Client: One phenylalanine stands out at the site I care about: an aromatic side chain on a target helix that also carries lysines, arginines and glutamates. The target is a bacterial toxin of the RelE/ParE family, the toxin half of a toxin-antitoxin pair. The binder is a minibinder of 88 residues.

Target sequence: MKKKAIYYEDRRNRRPVEKFINGFELKIKAKVLARIEFLEGRWQELRRPYVDALQEGLYELRVIFSGNQIRVIYAYMFSDYIVLLHGIIKKTREVPQEDMLKAKNRMNDFQMRFREGRIKLPKIE

Starting design: MSEEERRRFLREFERKAREILRALRRGEMTIQQGLVRLYYLKDEYGEWIKEEAEESGDRRRARRDLRFLERVMNRVYRYIDRRLRRRR

Predicted complex (target, then binder):
Amino acid sequence: MKKKAIYYEDRRNRRPVEKFINGFELKIKAKVLARIEFLEGRWQELRRPYVDALQEGLYELRVIFSGNQIRVIYAYMFSDYIVLLHGIIKKTREVPQEDMLKAKNRMNDFQMRFREGRIKLPKIE
Amino acid sequence: MSEEERRRFLREFERKAREILRALRRGEMTIQQGLVRLYYLKDEYGEWIKEEAEESGDRRRARRDLRFLERVMNRVYRYIDRRLRRRR
């Protein structure tokens, strides 16, 4: 069963993960986008080292390119969606606590706005 | 594998990259789709080149072939870069 990856949008319709990805050189951006597509099709099968569970329903997608340790924090939300919450370039082994908190706050914000009927989800297919 | 087969393999990569570029130019493929397709194309042909190098021991040829792949990829990346700049 396939899930659809979507970007978290803040209340001003900004997409921080989209901006994060678009800041990369095209070679790196291509790899990150390909790994997101792979996650969409293989989310049930993926495990370390490609993804890892964090805490409280948060997960990280791991992408390595030329020594860059790229992480995209995401959550499974709204039944059939993967919501991309926060992107970082990791300088340590663990995701810093402030980045974890940021991702958690975005997940809660998006969930709350969805319950209020304020989020329009793209069709799957 | 023969030198003839190797050249045909590299030409096939170039042809497939040009097809992606053509689809992008015609609006038949989004930039995101093109980037993902280019990644998989390079990954497939790059892995094959590395396997051939392990079997033959010819690292110099492998580096030249990988450099050829990079040159072809850069033509498509340059187009995508130009298109993205026009959207400012």
């Amino acid at each position: 069963m396939k899930k659809k990856a979507i970007y978290y949008e803040d209340r001003r319709n900004r997409r921080p993960v989209e901006k994060f990805i678009n800041g990369f050189e095209l070679k790196i951006k291509a790899k990150v986008l390909a790994r997101i597509e792979f996650l969409e099709g293989r989310w049930q099968e993926l495990r370390r080292p490609y993804v890892d569970a964090l805490q409280e329903g948060l997960y990280e997608l791991r992408v390595i390119f030329s020594g860059n340790q790229i992480r995209v924090i995401y959550a499974y939300m709204f039944s059939d969606y993967i919501v991309l919450l926060h992107g970082i370039i990791k300088k340590t082994r663990e995701v810093p606590q402030e980045d974890m908190l940021k991702a958690k706050n975005r997940m809660n914000d998006f969930q709350m706005r969805f319950r209020e009927g304020r989020i329009k989800l793209p069709k799957i297919e | 594998m023969s030198e003839e087969e190797r050249r045909r393999f590299l030409r096939e990569f170039e042809r497939k990259a040009r097809e992606i570029l053509r689809a992008l130019r015609r609006g038949e493929m989004t930039i995101q789709q093109g980037l993902v397709r280019l990644y998989y194309l390079k990954d497939e042909y790059g892995e094959w080149i590395k396997e051939e190098a392990e079997e033959s021991g010819d690292r110099r040829r492998a580096r030249r072939d990988l450099r050829f792949l990079e040159r072809v990829m850069n033509r498509v990346y340059r187009y995508i870069d130009r298109r993205l700049r026009r959207r400012r």

How does the starting design meet that site, and how far can the answers be trusted?

Consultant: The phenylalanine is Phe38, and the starting design makes no listed contact with it. The binder's second helix lies on the target helix instead: Gln32 touches Leu33, Leu35 sits against Leu26, Lys29 and Ala30, Val36 meets Leu33 and Ala34, and Tyr39 covers Ala30, Lys31 and Ala34. Tyr40 rests on Ala34 and hydrogen-bonds to its backbone. From the third helix, Glu70 forms a salt bridge with target Lys27, Tyr77 touches Leu26 and Lys27, and Ile80 and Asp81 touch Leu26. Structures and outcomes here are all computed, not measured, so whether any version really binds is unknown.

Client: The first trial is Q32E/R83L, one edit on the second helix and one on the third. What does it do to the starting design?

Consultant: The predicted effect is positive, so both edits are carried into the baseline. Gln32 touches only Leu33; Glu32 keeps that contact and adds a salt bridge with target Lys29. Residue 83 has no steady contact before or after, and the Glu70 salt bridge with Lys27 is lost. Placing a negative charge by a lysine probably helps, but the trial doesn't separate the two edits.

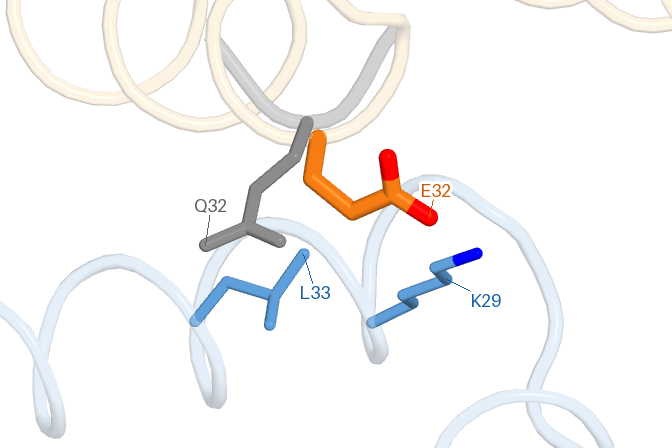
Close-up of Q32E with target residues Lys29 and Leu33; the old side chain is gray, the new one orange and the target's residues blue. Throughout, dashed lines are the polar contacts of just the one model drawn; only those that persist from model to model count as bonds in the text.

Client: Next is E51Q, further along the second helix. How does it fare against the new baseline?

Consultant: It comes out ahead in the prediction, and Gln51 joins the baseline. The edit stands alone, so the gain belongs to it, yet neither the glutamate nor the glutamine has a steady contact with the target. The contacts don't explain this result.

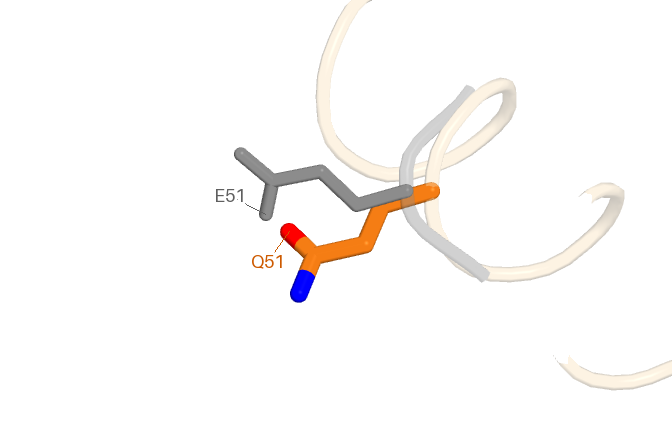
Close-up of E51Q, with no target residue close enough to be drawn.

Client: Then L35Y/E70H. Leu35 is on the second helix and Glu70 on the third. Is the pair expected to help?

Consultant: No, it is predicted to be severely damaging, and the baseline stays as it is. Leu35 sits against Leu26, Lys29 and Ala30 of the target, while Glu70 has only a marginal contact with Lys27. In the variant, neither Tyr35 nor His70 holds a steady contact, and the whole binder takes up a different pose. Tyrosine is larger and more polar than leucine, so it may not suit that nonpolar spot, though the histidine could share the blame.

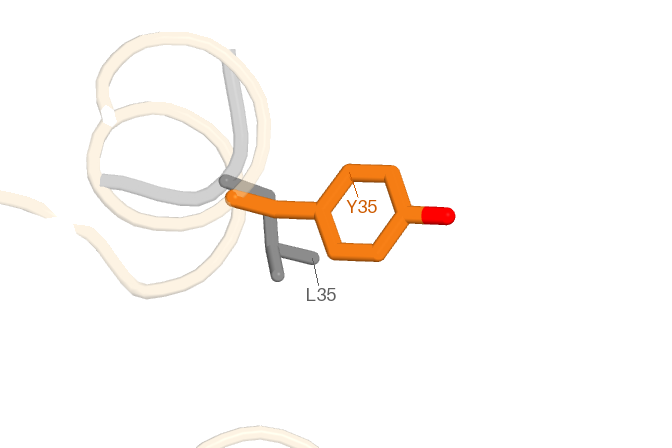
Close-up of L35Y, with the old binder laid onto the new pose and no target residue close enough to be drawn.

Client: What about E44V, a charged residue of the second helix exchanged for a small nonpolar one?

Consultant: This edit is expected to enhance affinity, and Val44 enters the baseline. Glu44 has no steady contact, whereas Val44 sits against Phe38. The pose shifts as well: Ile31 and Glu32 now reach Leu26, and Leu35 exchanges Lys29 for Lys27. In return, Glu32 leaves Leu33 and Tyr39 leaves Ala34. A nonpolar side chain suits a phenylalanine better than a charged one does, which is the likely reason, though the shift may contribute.

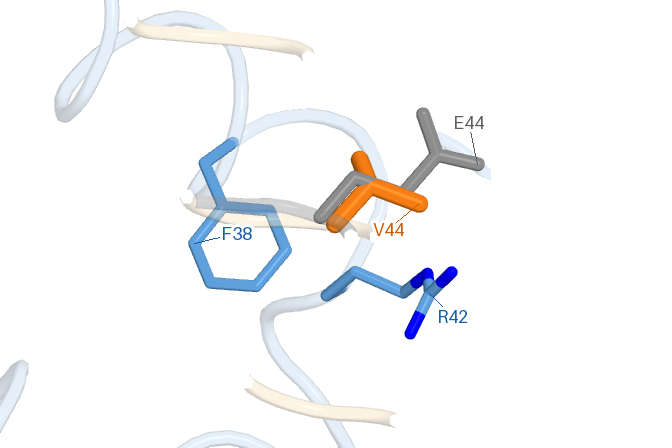
Close-up of E44V, with the old binder laid onto the new pose and target residues Phe38 and Arg42 drawn.

Client: Now two neighbours on the second helix, V36W/R37K. One edit adds a great deal of bulk; the other keeps the positive charge. What is predicted?

Consultant: A large loss, so neither edit is kept. In the baseline, Val36 nestles against Ala30, Leu33 and Ala34, and Arg37 makes a salt bridge with target Glu37. With both edits, the model no longer settles on a placement it can trust, so there are no new contacts to interpret. Tryptophan may simply be too big for a spot filled by valine, but the trial can't clear the lysine.

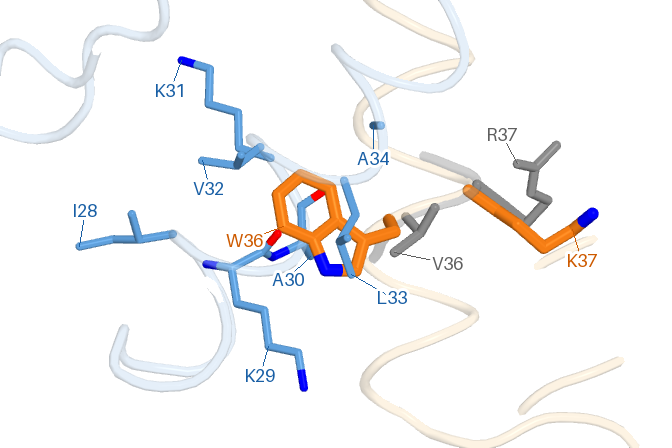
Close-up of V36W/R37K, with the variant laid onto the earlier design's pose and target residues Ile28, Lys29, Ala30, Lys31, Val32, Leu33 and Ala34 drawn.

Client: Next comes E47L/Y77L, which puts a leucine on the second helix and another on the third. Better or worse?

Consultant: Better: the pair is predicted to be advantageous, and both leucines go into the baseline. Glu47 touches Phe38 and Tyr50 and hydrogen-bonds to Tyr50. Leu47 gives up that bond but keeps both neighbours and adds Glu45. Nearby, Lys50 now hydrogen-bonds to Tyr50, and Gln51 to Glu45. Residue 77 has no steady contact either way. Leucine's nonpolar surface probably suits the two aromatic residues, although the gain is shared by two edits.

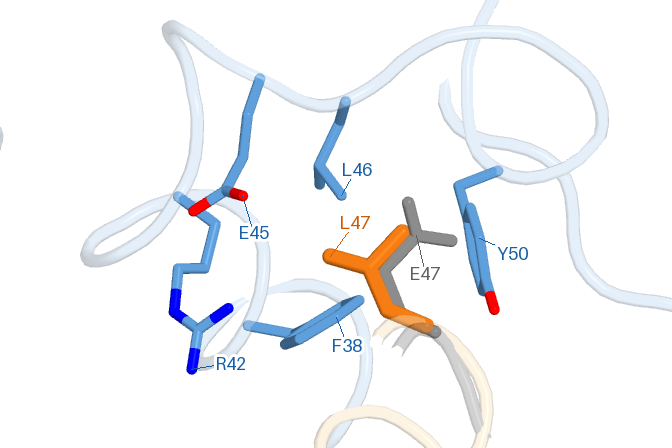
Close-up of E47L with target residues Phe38, Arg42, Glu45, Leu46 and Tyr50.

Client: Take L47T/K50E, which makes position 47 smaller and more polar and reverses the charge at 50. Does the baseline move?

Consultant: It doesn't; the pair is predicted to be tolerated, with roughly no net change, and the baseline keeps Leu47 and Lys50. Thr47 stays on Phe38 and loses its contacts with Glu45 and Tyr50, but forms a hydrogen bond to Tyr50. Glu50 hydrogen-bonds to Tyr50 just as Lys50 does. The bond from Gln51 to Glu45 disappears. Polar contacts with Tyr50 may make up for the lost nonpolar surface.

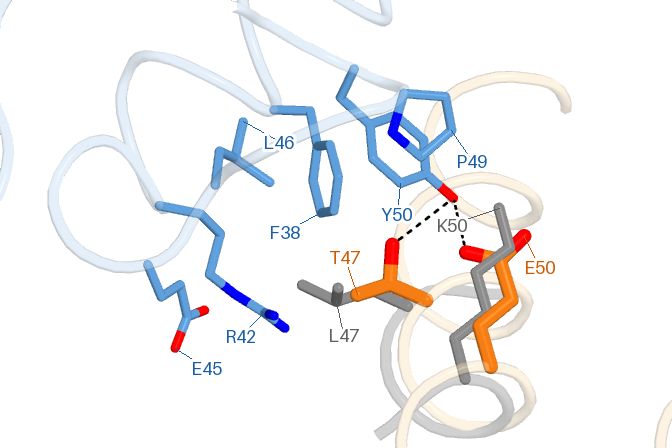
Close-up of L47T/K50E with target residues Phe38, Arg42, Glu45, Leu46, Pro49 and Tyr50.

Client: Y39Q is a single edit in the middle of the second helix, a ring traded for an uncharged polar chain. What happens?

Consultant: It falls far behind in the prediction, and Tyr39 stays. The tyrosine sits against Ala30 and Lys31; the glutamine still touches Lys31 and picks up Ala34, but leaves Ala30. Since nothing else changes, the loss belongs to this edit. Contact with the target isn't gone, so what is missing is probably the aromatic ring itself.

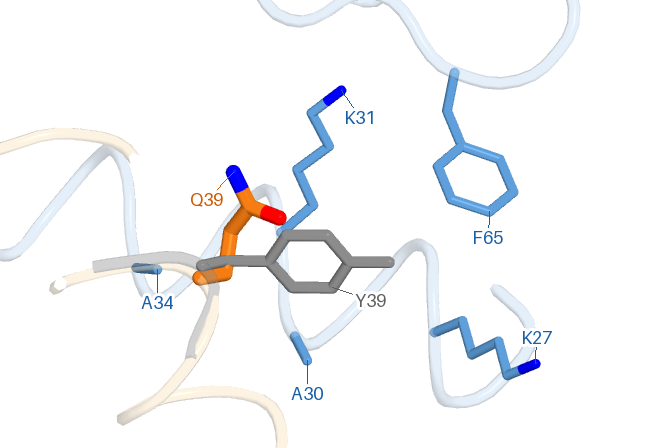
Close-up of Y39Q with target residues Lys27, Ala30, Lys31, Ala34 and Phe65.

Client: On to Y40R/D43H, two positions one helical turn apart. What is the verdict?

Consultant: The predicted effect is strongly negative, and neither edit is kept. Tyr40 lies against Glu37 and Phe38; Arg40 gains a salt bridge with Glu37 but leaves Phe38. Asp43 touches Arg35 and Phe38 and has a salt bridge with Arg35; His43 replaces that with a hydrogen bond and also touches Tyr50. Two more links vanish, Gln51 to Glu45 and Glu54 to Arg47. Losing the acid that pairs with Arg35 may be costly, but the damage can't be divided between the edits.

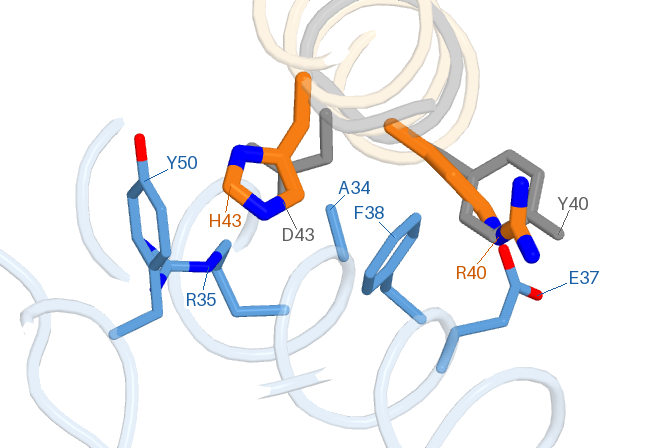
Close-up of Y40R/D43H with target residues Ala34, Arg35, Glu37, Phe38 and Tyr50.

Client: Suppose position 40 changes alone: Y40F, which only removes the hydroxyl. Does that matter?

Consultant: Hardly at all; the edit is predicted to be tolerated, and the baseline keeps its tyrosine. Phe40 touches Glu37 and Phe38 exactly as Tyr40 does, while the hydrogen bond from Lys50 to Tyr50 is lost. The ring seems to do the work here, with the hydroxyl adding little.

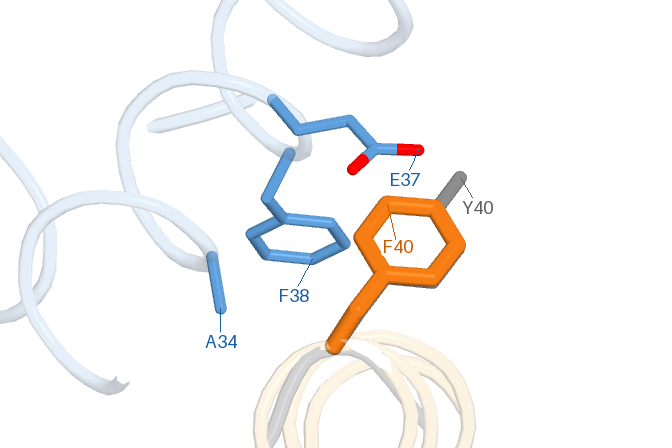
Close-up of Y40F with target residues Ala34, Glu37 and Phe38.

Client: And Y40W, a larger ring at the same place?

Consultant: Again there is no real change in the prediction, so Tyr40 remains. Trp40 meets the same two target residues, Glu37 and Phe38. The extra aromatic surface brings no new listed contact, which fits the flat result.

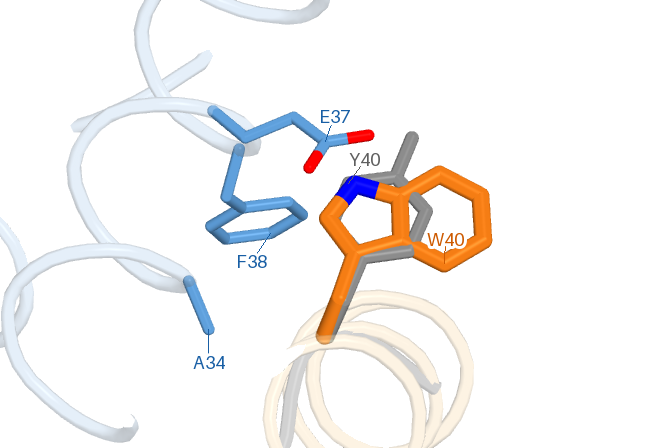
Close-up of Y40W with target residues Ala34, Glu37 and Phe38.

Client: I31L is near the start of the second helix, and it swaps one nonpolar side chain for another of the same size. Is there any difference?

Consultant: Little to speak of: it is predicted to be neutral, and Ile31 stays in the baseline. Ile31 sits against Leu26, while Leu31 keeps only a marginal contact there. Elsewhere Leu47 gains Leu46 and Leu35 loses Ala30. The two side chains are alike in size and polarity, which probably explains the even outcome.

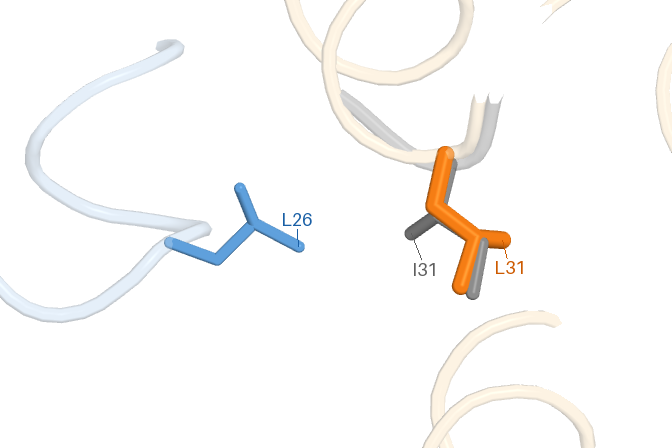
Close-up of I31L with target residue Leu26.

Client: Back to position 40 with Y40H, a smaller and more polar ring. How does that compare?

Consultant: It matches the baseline in the prediction, without improving on it, so the tyrosine is retained. His40 still touches both Glu37 and Phe38. A flat aromatic ring, even a fairly polar one, appears to be enough at this position.

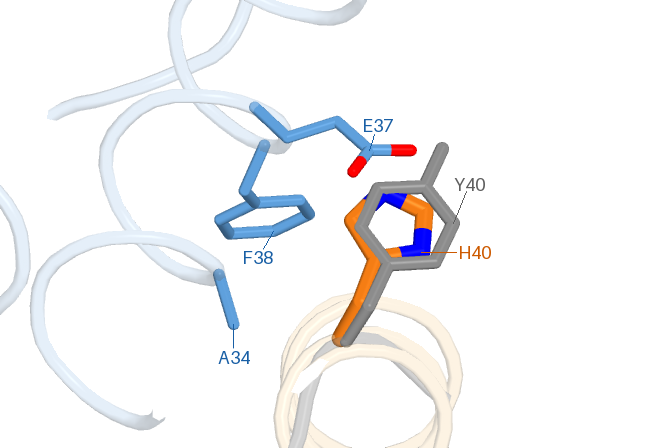
Close-up of Y40H with target residues Ala34, Glu37 and Phe38.

Client: E32S/L47K changes two separated positions on the second helix. One edit removes a charge and the other adds one. What is expected?

Consultant: The pair is expected to reduce affinity sharply, and the baseline is unchanged. Glu32 touches Leu26 and Lys29 and has its salt bridge with Lys29; Leu47 rests on Phe38, Glu45 and Tyr50. In the variant, the model loses any dependable placement for the binder, so the new side chains can't be read. Serine is short and uncharged, so a lost link to Lys29 is one plausible cause, but the lysine may matter as much.

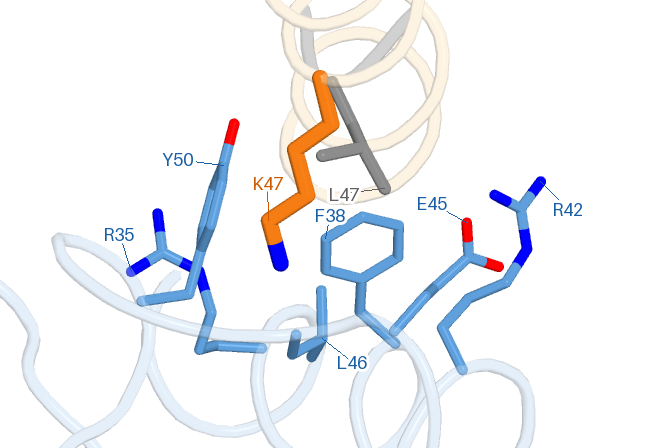
Close-up of L47K, with the variant laid onto the earlier design's pose and target residues Arg35, Phe38, Arg42, Glu45, Leu46 and Tyr50 drawn.

Client: Now I31V/Y39F, two conservative edits on the second helix. Do they shift anything?

Consultant: Not noticeably: the pair is predicted to be tolerated, and the baseline keeps Ile31 and Tyr39. Val31 stays on Leu26. Phe39 holds on to Ala30 and Lys31 and adds Phe65, a residue in one of the target's strands. Both positions keep their nonpolar or aromatic character, which likely accounts for the result.

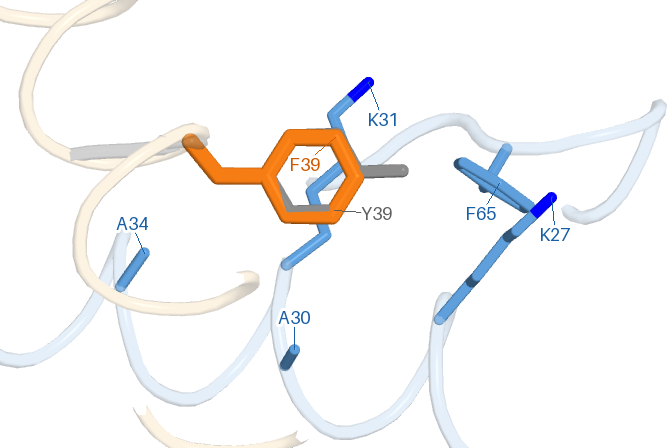
Close-up of Y39F with target residues Lys27, Ala30, Lys31, Ala34 and Phe65.

Client: What of K50I/E54L, two charged residues towards the end of the second helix, both made nonpolar?

Consultant: The prediction is level with the baseline, so Lys50 and Glu54 stay. Ile50 gives up the hydrogen bond to Tyr50 and sits against Pro49 and Tyr50 instead. Leu54 loses the salt bridge with Arg47 but still touches it. Asp43 gains Tyr50 and Leu47 gains Leu46, while binder Lys42 ends up near Lys31, a pairing of like charges. New nonpolar contacts probably offset the lost polar ones.

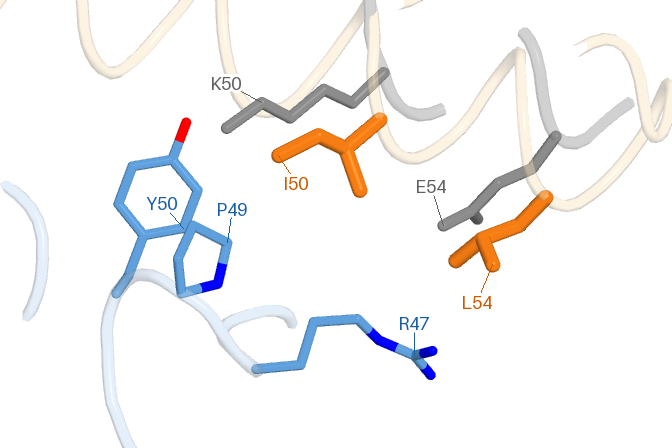
Close-up of K50I/E54L with target residues Arg47, Pro49 and Tyr50.

Client: E32Q/L47Y returns to positions 32 and 47 with a different pair. Where does it land?

Consultant: About even with the baseline in the prediction, so Glu32 and Leu47 are kept. Gln32 stays on Leu26 and replaces the salt bridge to Lys29 with a hydrogen bond. Tyr47 keeps Phe38, Glu45 and Tyr50, adds Leu46, and its backbone hydrogen-bonds to Tyr50. Tyr39 also gains Lys27, while the hydrogen bonds from Lys50 to Tyr50 and Gln51 to Glu45 disappear. Glutamine can still make a polar link to Lys29, which may be why losing the charge does no visible harm.

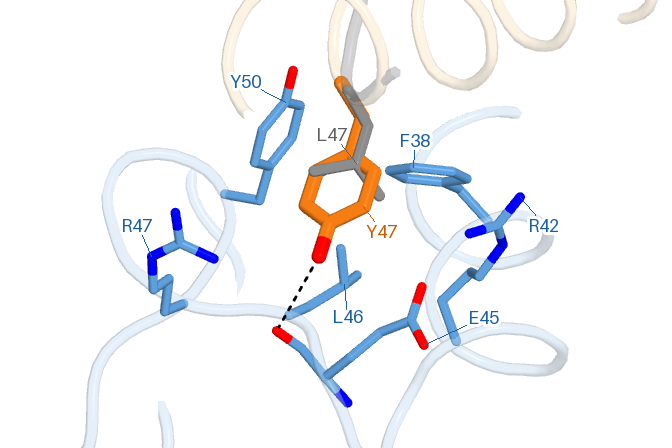
Close-up of L47Y with target residues Phe38, Arg42, Glu45, Leu46, Arg47 and Tyr50.

Client: Which design stands as the overall best, and what does it carry?

Consultant: It is the baseline set by E47L/Y77L, with six changes from the start: Q32E, E44V, E47L, E51Q, Y77L and R83L. It is predicted to be far better than the starting design, with a confidently modelled interface. Besides the contacts already described, Asp81 on the third helix forms a salt bridge with target Lys27.

Final design: MSEEERRRFLREFERKAREILRALRRGEMTIEQGLVRLYYLKDVYGLWIKQEAEESGDRRRARRDLRFLERVMNRVLRYIDRLLRRRR

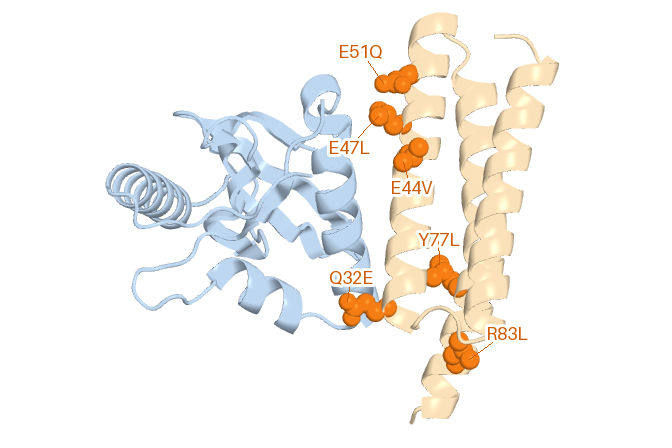
The whole final complex, with the target pale blue, the binder pale orange and the side chains that differ from the start shown as orange spheres.

Client: So what does this target want from a binder?

Consultant: The predictions favor a helix that lays nonpolar and aromatic side chains along the target helix and places charges opposite its charged residues. The clearest evidence is at position 39, which needs an aromatic ring over Ala30 and Lys31: glutamine alone is heavily damaging there, while phenylalanine is tolerated alongside I31V. Position 40 also suits a ring, against Glu37 and Phe38, and tyrosine, phenylalanine, tryptophan and histidine all do about equally well. Arginine there is doubtful, having been tried only with D43H.

Around Phe38, valine at 44 is favored over glutamate. Leucine at 47 works well, and threonine or tyrosine is tolerated in paired edits; lysine appears only in a failing pair. Ile31 can become leucine, or valine alongside Y39F, and still face Leu26.

For charge, an acid at 32 suits Lys29, and glutamine seems able to stand in. Asp43 pairs with Arg35 and is best kept, though its own importance is not isolated. At 50 and 54, both polar and nonpolar side chains are tolerated in the pairs tried.

What to avoid is a polar chain in place of the ring at 39. With less certainty, since the edits came in pairs, also avoid tyrosine for Leu35, tryptophan for Val36 and serine at 32. The benefit of glutamine at 51 is predicted but remains unexplained by its contacts at the time of the edit.